# Tuning a nanobody against CutA

The starting design is a 117-residue nanobody with no convincing modeled position on its target, the divalent-cation tolerance protein CutA from a Bacteroidota bacterium. All structures and binding effects here are computational predictions; none was measured in a lab.

Target sequence: MVETPDFALIYITCPNEEEAVRIARLVLERRLAACANIVPRVRSLYWWKGQLQDEGESLLFLKAPYSYYEEVEKLVRTHHPYQVPAIVRLPLTAGLEEYFRWIAAETSFDY

Starting nanobody: QVQLQESGGGLVEAGGSLRLSCLGSGLFSSILNFGWFRQAPGKEREFVASINRKGSYTNYADSVKGRFTISRDNAKNTVYLQMSSLKPEDTAVYYCAGRDSDGDQVWGQGTQVTVSS

Predicted structure:
Amino acid sequence: MVETPDFALIYITCPNEEEAVRIARLVLERRLAACANIVPRVRSLYWWKGQLQDEGESLLFLKAPYSYYEEVEKLVRTHHPYQVPAIVRLPLTAGLEEYFRWIAAETSFDY
Amino acid sequence: QVQLQESGGGLVEAGGSLRLSCLGSGLFSSILNFGWFRQAPGKEREFVASINRKGSYTNYADSVKGRFTISRDNAKNTVYLQMSSLKPEDTAVYYCAGRDSDGDQVWGQGTQVTVSS
Repeated sequence: MVETPDFALIYITCPNEEEAVRIARLVLERRLAACANIVPRVRSLYWWKGQLQDEGESLLFLKAPYSYYEEVEKLVRTHHPYQVPAIVRLPLTAGLEEYFRWIAAETSFDY
Repeated sequence: QVQLQESGGGLVEAGGSLRLSCLGSGLFSSILNFGWFRQAPGKEREFVASINRKGSYTNYADSVKGRFTISRDNAKNTVYLQMSSLKPEDTAVYYCAGRDSDGDQVWGQGTQVTVSS
């Protein structure tokens, strides 16, 4: 079977950039992720009560150990302004080894 | 919630080997990664080795690379430090530590390793 990857990209939608930064800081400060990238403005189309909505949002991408997803999800849900935010884990099946080692180091012990 | 207890320390001659164990009780799975640290008399505690949750990434202090190996056995809730080619400079109290999802560290009580020349 396919091996579980060691690292993941965690995708989160946020209402705006300020909230994306706030949530990113919470995750990074706990060393649950090594890096956060923020796309400040995206256009979100989605179904609501039978109608297609069209709203502006921000995207937050976290580079993290694959196995930290549940802990990240719990933290984000506690502090996220949405009741049901989009929070998903995308496996990283390949990447620059030095980059992966950096993610591992930054999410390890902080002395 | 989680308690760590080291064992396996003792007196060993230079060039010898010793295996430290760190047994976790409570919610062992709640600890994201583990490490070994050591403290010699009159010195600050220093990093020795670390291992990620899956066991696929390890890191070592330069002073122990090639001589020490960290590993884990999740079925036994135990983290190990295999020490070989021991030197008197390795004499210290060795601590097992883990980090939880809040970023808080959990520490054992330490086990004494003494390497005689």

Residues are numbered sequentially along each chain, not by an antibody scheme. Every mutation is in the nanobody, and each candidate is built on the best design so far.

Candidate 1. After Gln105→Lys in CDR3, the nanobody is predicted to hold CutA more tightly than the starting design does. It now settles into a defined position, with Lys105 lying against the target's Phe109. Lysine's long carbon chain suits an aromatic ring, and its positive tip may benefit from CutA's nearby Asp110. The mutation is kept.

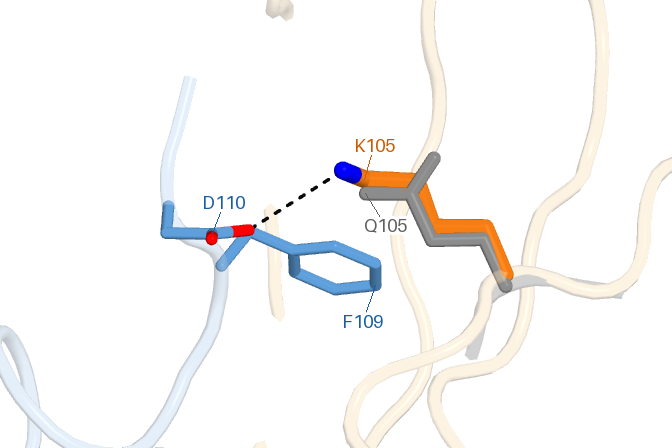
Gln105→Lys beside CutA's Phe109 and Asp110, with the old side chain in gray, the new one in orange and target residues in blue. Each close-up shows one of several predicted models, with close polar atoms joined by dashes; only those that persist from model to model count as bonds in the text.

Candidate 2. The modeled complex suggests that Arg99→Tyr in CDR3 greatly loosens binding compared with the best design so far. Arg99 hydrogen-bonds to the target's backbone at Arg30, Arg31, Thr107 and Ser108, bonds to its Tyr68, and rests on Ser108 and Phe109. With tyrosine, no reliable pose emerges, probably because a lone hydroxyl cannot replace arginine's fan of hydrogen-bond donors.

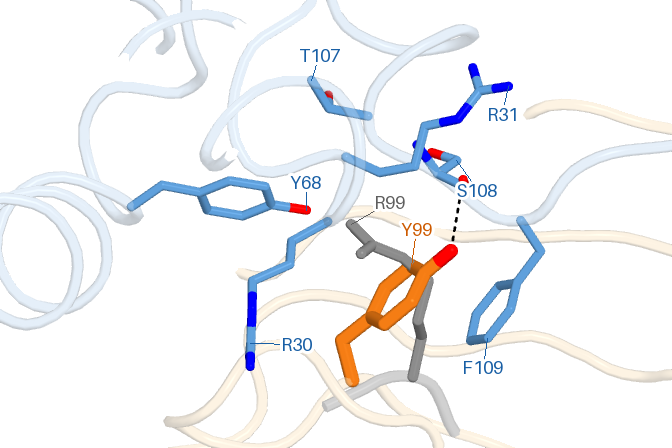
Arg99→Tyr with the target's Arg30, Arg31, Tyr68 and Thr107 to Phe109.

Candidate 3. Ser101→Ala + Gly103→Asn, both in CDR3, classifies as affinity-enhancing in the prediction. Ala101 sits against CutA's Glu71 as the serine did. Where Gly103 only grazed the target's Arg30, Asn103 leans on it and hydrogen-bonds to Asp110. The nanobody's Trp107 takes over from its Phe47 against CutA's Tyr111, while its Asn33 and Arg99 give up backbone bonds to the target's Thr107 and Ser108, respectively. Asparagine's added reach is a plausible explanation, but neither mutation is tested alone. Both carry forward.

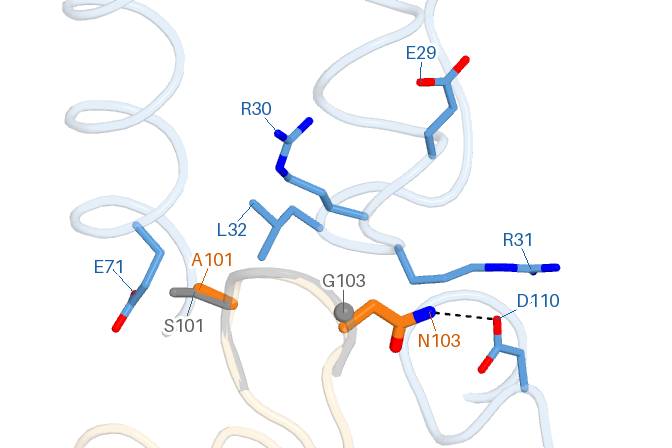
Ser101→Ala + Gly103→Asn near the target's Arg30, Glu71 and Asp110.

Candidate 4. Relative to the best design so far, Gly98→Phe in CDR3 seems to strongly disfavor complex formation in the model. Gly98 just brushes CutA's Phe109, and with phenylalanine the nanobody finds no dependable placement. There may be no room for a ring, or the loop may need glycine's flexibility to position the neighboring Arg99.

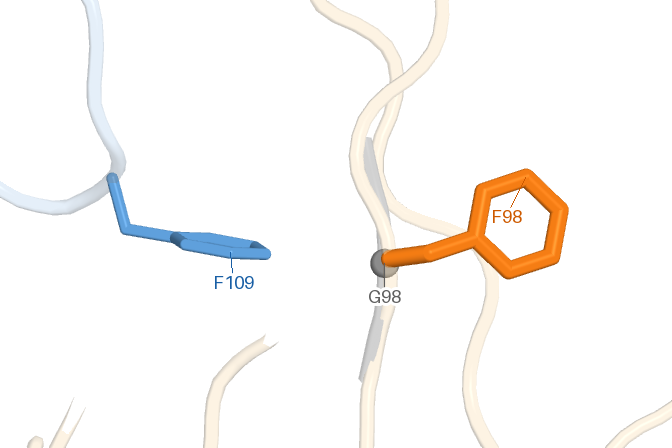
Gly98→Phe next to the target's Phe109.

Candidate 5. What Asn33→Gln + Ala97→Thr produces is weaker predicted binding. In CDR1, Gln33 trades asparagine's hydrogen bond to CutA's Tyr68 for bonds to Ser108 and the Phe109 backbone. In CDR3, Thr97 touches Phe109 as alanine did. Despite new contacts from the nanobody's Phe47, Ser50 and Arg53, its Phe37 leaves Phe109 and its Arg99 lets go of the target's Arg31. The two larger side chains may together displace more useful partners.

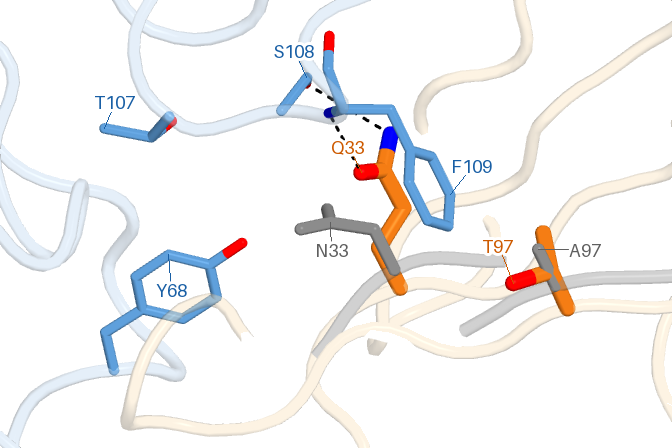
Asn33→Gln + Ala97→Thr with the target's Tyr68 and Thr107 to Phe109.

Candidate 6. After Phe34→Gly in CDR1, the nanobody is expected to grip CutA far more loosely than the best design so far, and its position becomes uncertain. Phe34 hardly meets the target's Phe109, so lost contact explains little. This position usually points into a nanobody's core, and removing the ring may undermine the fold beneath the binding loops.

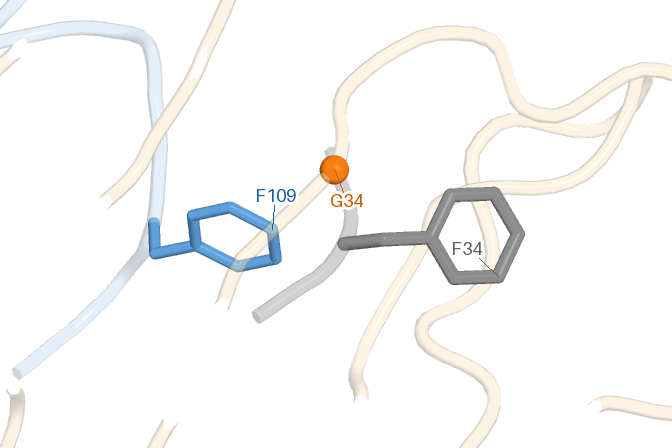
Phe34→Gly near the target's Phe109.

Candidate 7. Modeling suggests that Asn33→Ala + Tyr57→Phe tightens binding. Ala33 in CDR1 drops the hydrogen bond to CutA's Tyr68 but nestles against both Ser108 and Phe109. Phe57 in CDR2 stays on the target's Asp6, Phe7 and Ala104, losing tyrosine's bond to Glu97 and its contact with Arg101.

Elsewhere, the nanobody's Arg99 swaps its bond to CutA's Tyr68 for one to the Ser108 backbone, its Arg53 settles on Tyr68, and its Phe47 replaces Trp107 against Tyr111. A closer nonpolar fit may outweigh the lost hydrogen bonds, though the credit cannot be divided between the mutations. Both are kept.

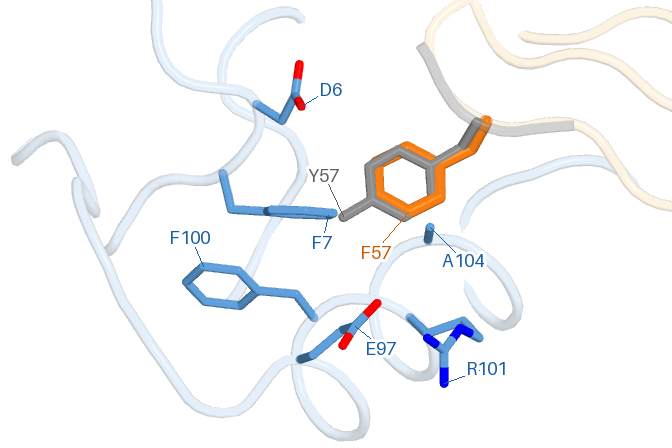
Tyr57→Phe among the target's Asp6, Phe7, Glu97, Arg101 and Ala104.

Candidate 8. Ile51→Ser + Arg99→Tyr is predicted to be strongly affinity-reducing, and the model offers no trustworthy pose. Ile51 in CDR2 only skims CutA's Ser108, whereas Arg99 ties together the target's backbone at Arg30, Arg31, Thr107 and Ser108. Tyrosine at 99 was already damaging alone, so it could account for the result whatever the serine does.

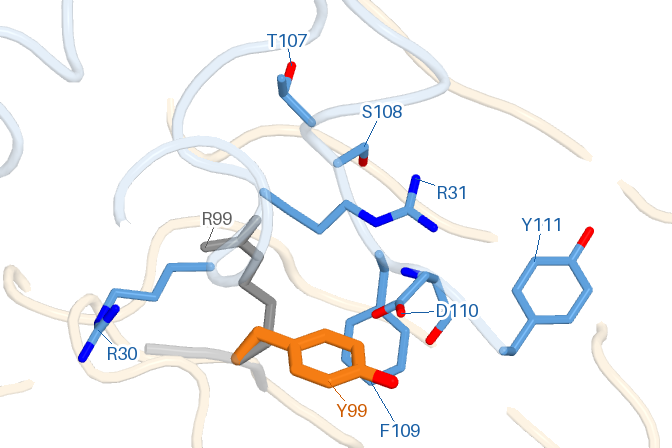
Arg99→Tyr laid onto the earlier design's pose, with the target's Arg30, Arg31 and Thr107 to Tyr111.

Candidate 9. Against the best design so far, Gly35→Met + Asn103→Lys appears to make the computed complex much less favorable. Gly35 in CDR1 lies at the edge of CutA's Phe109, while Asn103 rests on the target's Arg30 and Arg31 and bonds to Asp110. The mutant has no settled position. Methionine could crowd Phe109, lysine could be repelled by the arginines, or both.

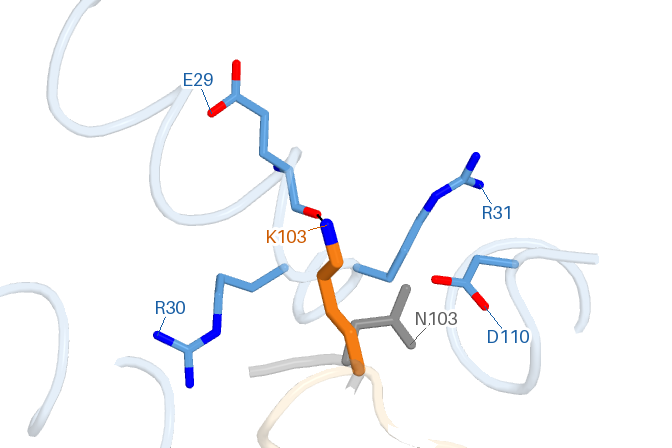
Asn103→Lys near the target's Arg30, Arg31 and Asp110.

Candidate 10. What Lys105→Glu produces is much weaker predicted binding. In the best design so far, Lys105 both lies on CutA's Phe109 and forms a salt bridge with Asp110. Glutamate keeps the ring contact but loses the bridge, and the nanobody's Asn103 loses its own bond to Asp110. The nanobody's Ala33 and Arg99 also shed some packing. Repulsion between the two acids is the likely cause.

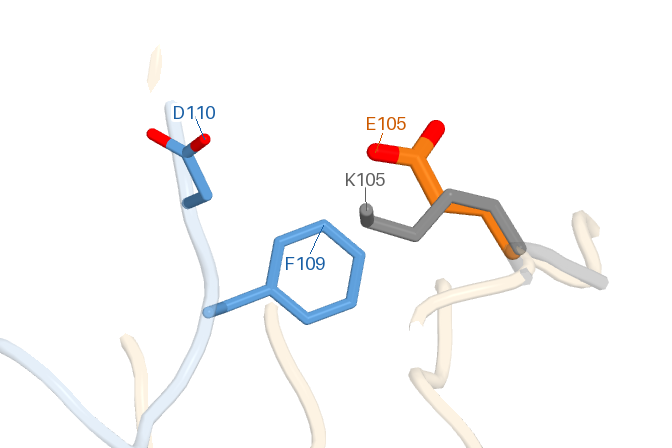
Lys105→Glu beside the target's Phe109 and Asp110.

Candidate 11. After Ile51→Met + Asp102→Phe, the modeled hold on CutA is far looser than that of the best design so far. Met51 stays as peripheral to the target's Ser108 as isoleucine was. In CDR3, Phe102 lies against CutA's Arg30 where aspartate made a salt bridge, and the nanobody's Arg53 slips off the target's Tyr68. The lost charge pair is the clearest suspect, though methionine could also disturb the nanobody's interior.

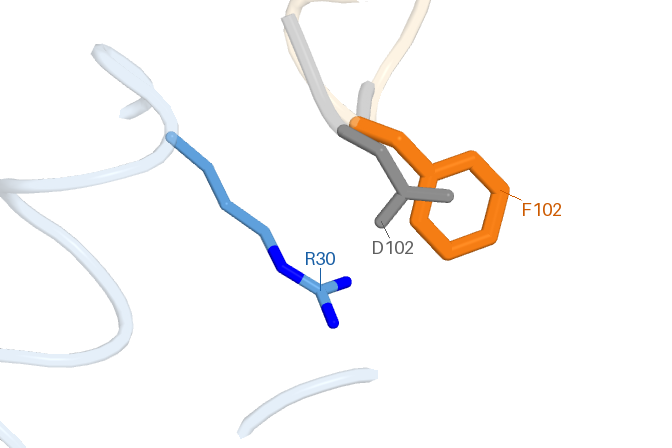
Asp102→Phe against the target's Arg30.

Candidate 12. The model suggests that Phe57→Tyr + Arg99→Trp loosens binding sharply, leaving no clear docking arrangement. Phe57 covers CutA's Asp6, Phe7 and Ala104, a patch where tyrosine fitted in earlier designs. Suspicion therefore falls on Trp99, whose rigid, uncharged ring is a poor substitute for arginine's many bonds to the target's backbone.

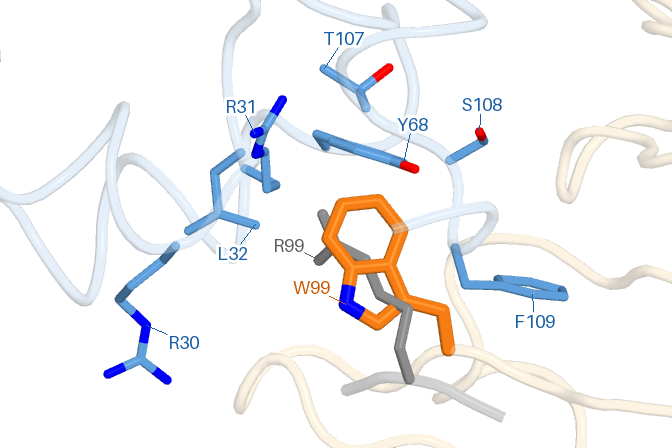
Arg99→Trp with the target's Arg30 to Leu32, Tyr68 and Thr107 to Phe109.

Candidate 13. Arg99→Ile + Asp102→Pro falls in the strongly affinity-reducing class by prediction, and the nanobody cannot be placed with any assurance. Isoleucine's side chain has no donors for CutA's backbone, and proline cannot keep aspartate's salt bridge to the target's Arg30. Proline may also bend CDR3 out of shape. Either mutation could be enough.

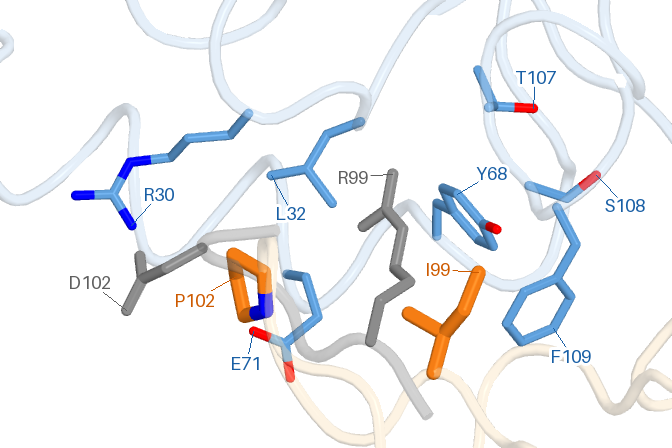
Arg99→Ile + Asp102→Pro with the target's Arg30, Tyr68, Glu71 and Thr107 to Phe109.

Candidate 14. Relative to the best design so far, Asn52→His + Lys105→Asp seems to weigh heavily against the modeled complex. Asn52 in CDR2 scarcely reaches CutA's Ser108, while His52 presses on Pro65, Tyr68, Ala104 and Ser108 and hydrogen-bonds to Tyr68, Ala104 and Thr107. Asp105, however, loses the salt bridge to the target's Asp110 and nearly all contact with Phe109. As with glutamate, charge reversal at 105 may dominate, leaving histidine's own effect unknown.

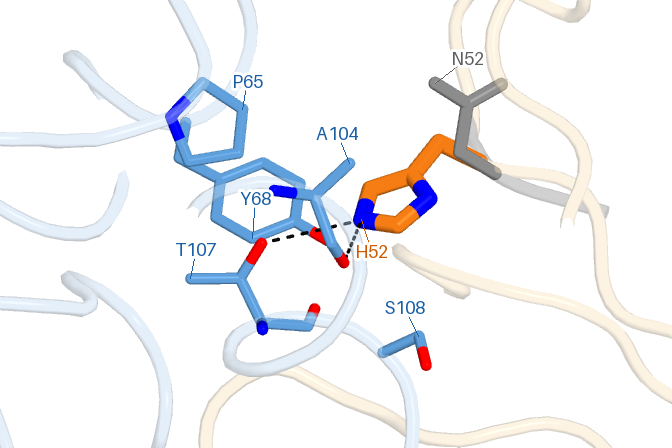
Asn52→His among the target's Pro65, Tyr68, Ala104, Thr107 and Ser108.

Candidate 15. What Arg53→Leu in CDR2 yields is weaker computed binding. Arg53 bonds to the backbone of CutA's Ser67, lies along Tyr68 and makes a salt bridge with Glu71. Leucine, shorter and uncharged, manages only a faint touch on Ser67. The nanobody's Ser50 picks up contacts with the target's Ser108 and Phe109, but these apparently do not compensate.

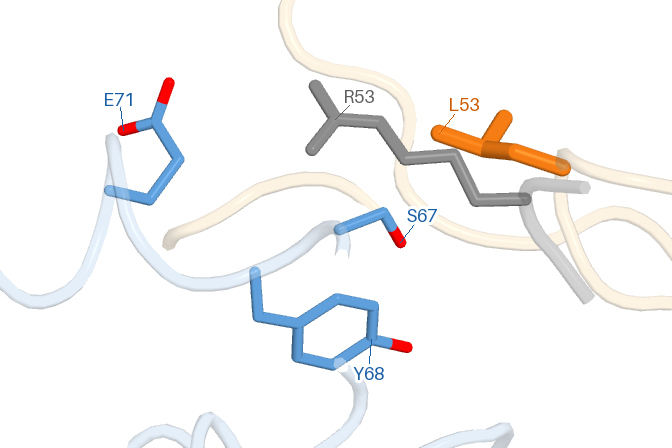
Arg53→Leu facing the target's Ser67, Tyr68 and Glu71.

Candidate 16. After Asn52→Asp, the nanobody is predicted to hold CutA about as tightly as the best design so far. The two side chains are similar in shape, and both only graze the target's Ser108, which probably explains why the added charge matters little. The nanobody's Lys54 gains a contact with CutA's Ser67, but the mutation is not carried forward.

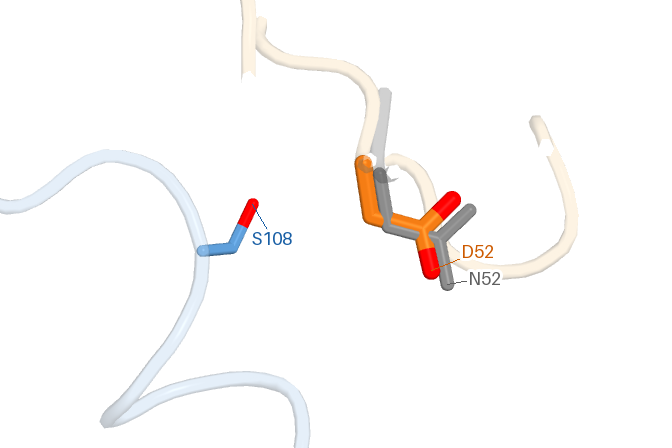
Asn52→Asp near the target's Ser108.

Candidate 17. The modeled complex suggests that Ser50→Val + Asn52→Tyr, both in CDR2, greatly loosens binding. Two marginal positions become closely engaged: Val50 meets CutA's Phe109, and Tyr52 rests on Pro65, Tyr68 and Ala104, bonding to Thr107 and the Ala104 backbone. Meanwhile the nanobody's Ala33 leaves Phe109, its Arg53 leaves Tyr68, and its Arg99 loses the bond to the target's Ser108 backbone. The added bulk may pry these apart, but with other new contacts forming too, the contacts do not explain so large a drop.

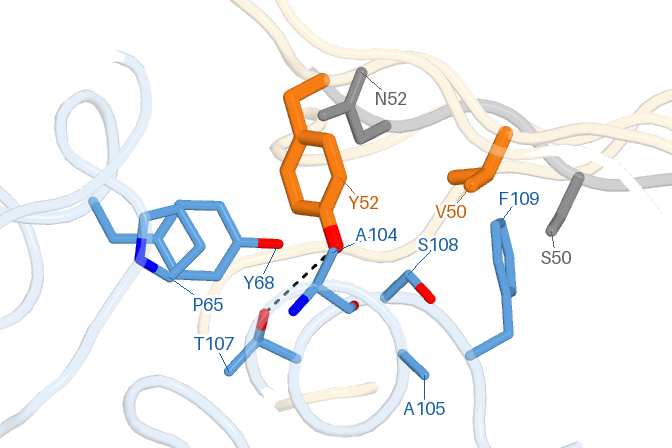
Ser50→Val + Asn52→Tyr with the target's Pro65, Tyr68, Ala104 and Thr107 to Phe109.

Candidate 18. Arg99→Glu classifies as strongly affinity-reducing in the model, which gives no credible pose. An acid might look attractive near CutA's Arg30 and Arg31, but the nanobody's Arg99 bonds to their backbone, as it does at Thr107 and Ser108. Backbone carbonyls need donors, and glutamate likely confronts them with more acceptors.

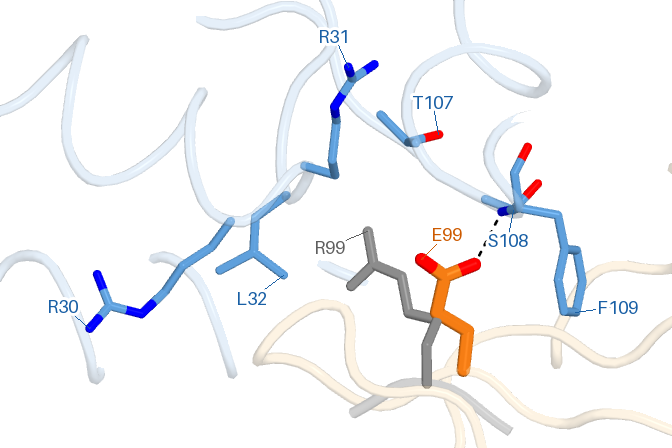
Arg99→Glu with the target's Arg30 to Leu32 and Thr107 to Phe109.

The best design overall is candidate 7, which carries Asn33→Ala + Tyr57→Phe + Ser101→Ala + Gly103→Asn + Gln105→Lys. It is predicted to bind far better than the starting design, with moderate confidence in the modeled interface.

Final nanobody: QVQLQESGGGLVEAGGSLRLSCLGSGLFSSILAFGWFRQAPGKEREFVASINRKGSFTNYADSVKGRFTISRDNAKNTVYLQMSSLKPEDTAVYYCAGRDADNDKVWGQGTQVTVSS

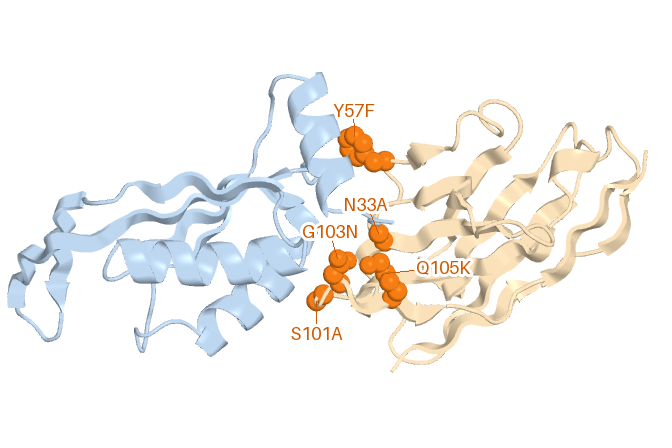
The whole final complex, with CutA in pale blue, the nanobody in pale orange and the side chains that differ from the start as orange spheres.

So what does CutA want from a binder? The predictions favor, above all, arginine at nanobody position 99, donating hydrogen bonds to the target's backbone around Arg30 and Thr107. Every candidate replacing it loses a reliable pose. They also favor matched charges around it: the nanobody's Lys105 with CutA's Asp110, Asp102 with Arg30, and Arg53 with Glu71. The nanobody's neutral Asn103 fits between the target's arginines and Asp110.

CutA's C-terminal Phe109 and Tyr111 provide the main nonpolar surface, met by the nanobody's small Ala33 and Ala97 and its framework rings Phe37 and Phe47. At a second patch, the nanobody's Phe57 covers the target's Asp6, Phe7 and Ala104, while its Lys54 and Ser56 make polar contacts with Asp6.

The predictions argue against an acid at nanobody position 99 or 105, leucine at 53, a bulky residue in place of Gly98, and removing the ring of Phe34. Enlarging positions 35, 50 or 52 calls for caution, although those changes appear only in pairs. Extra contacts do not by themselves improve predicted binding here, and the models favor designs that preserve the backbone bonds and salt bridges.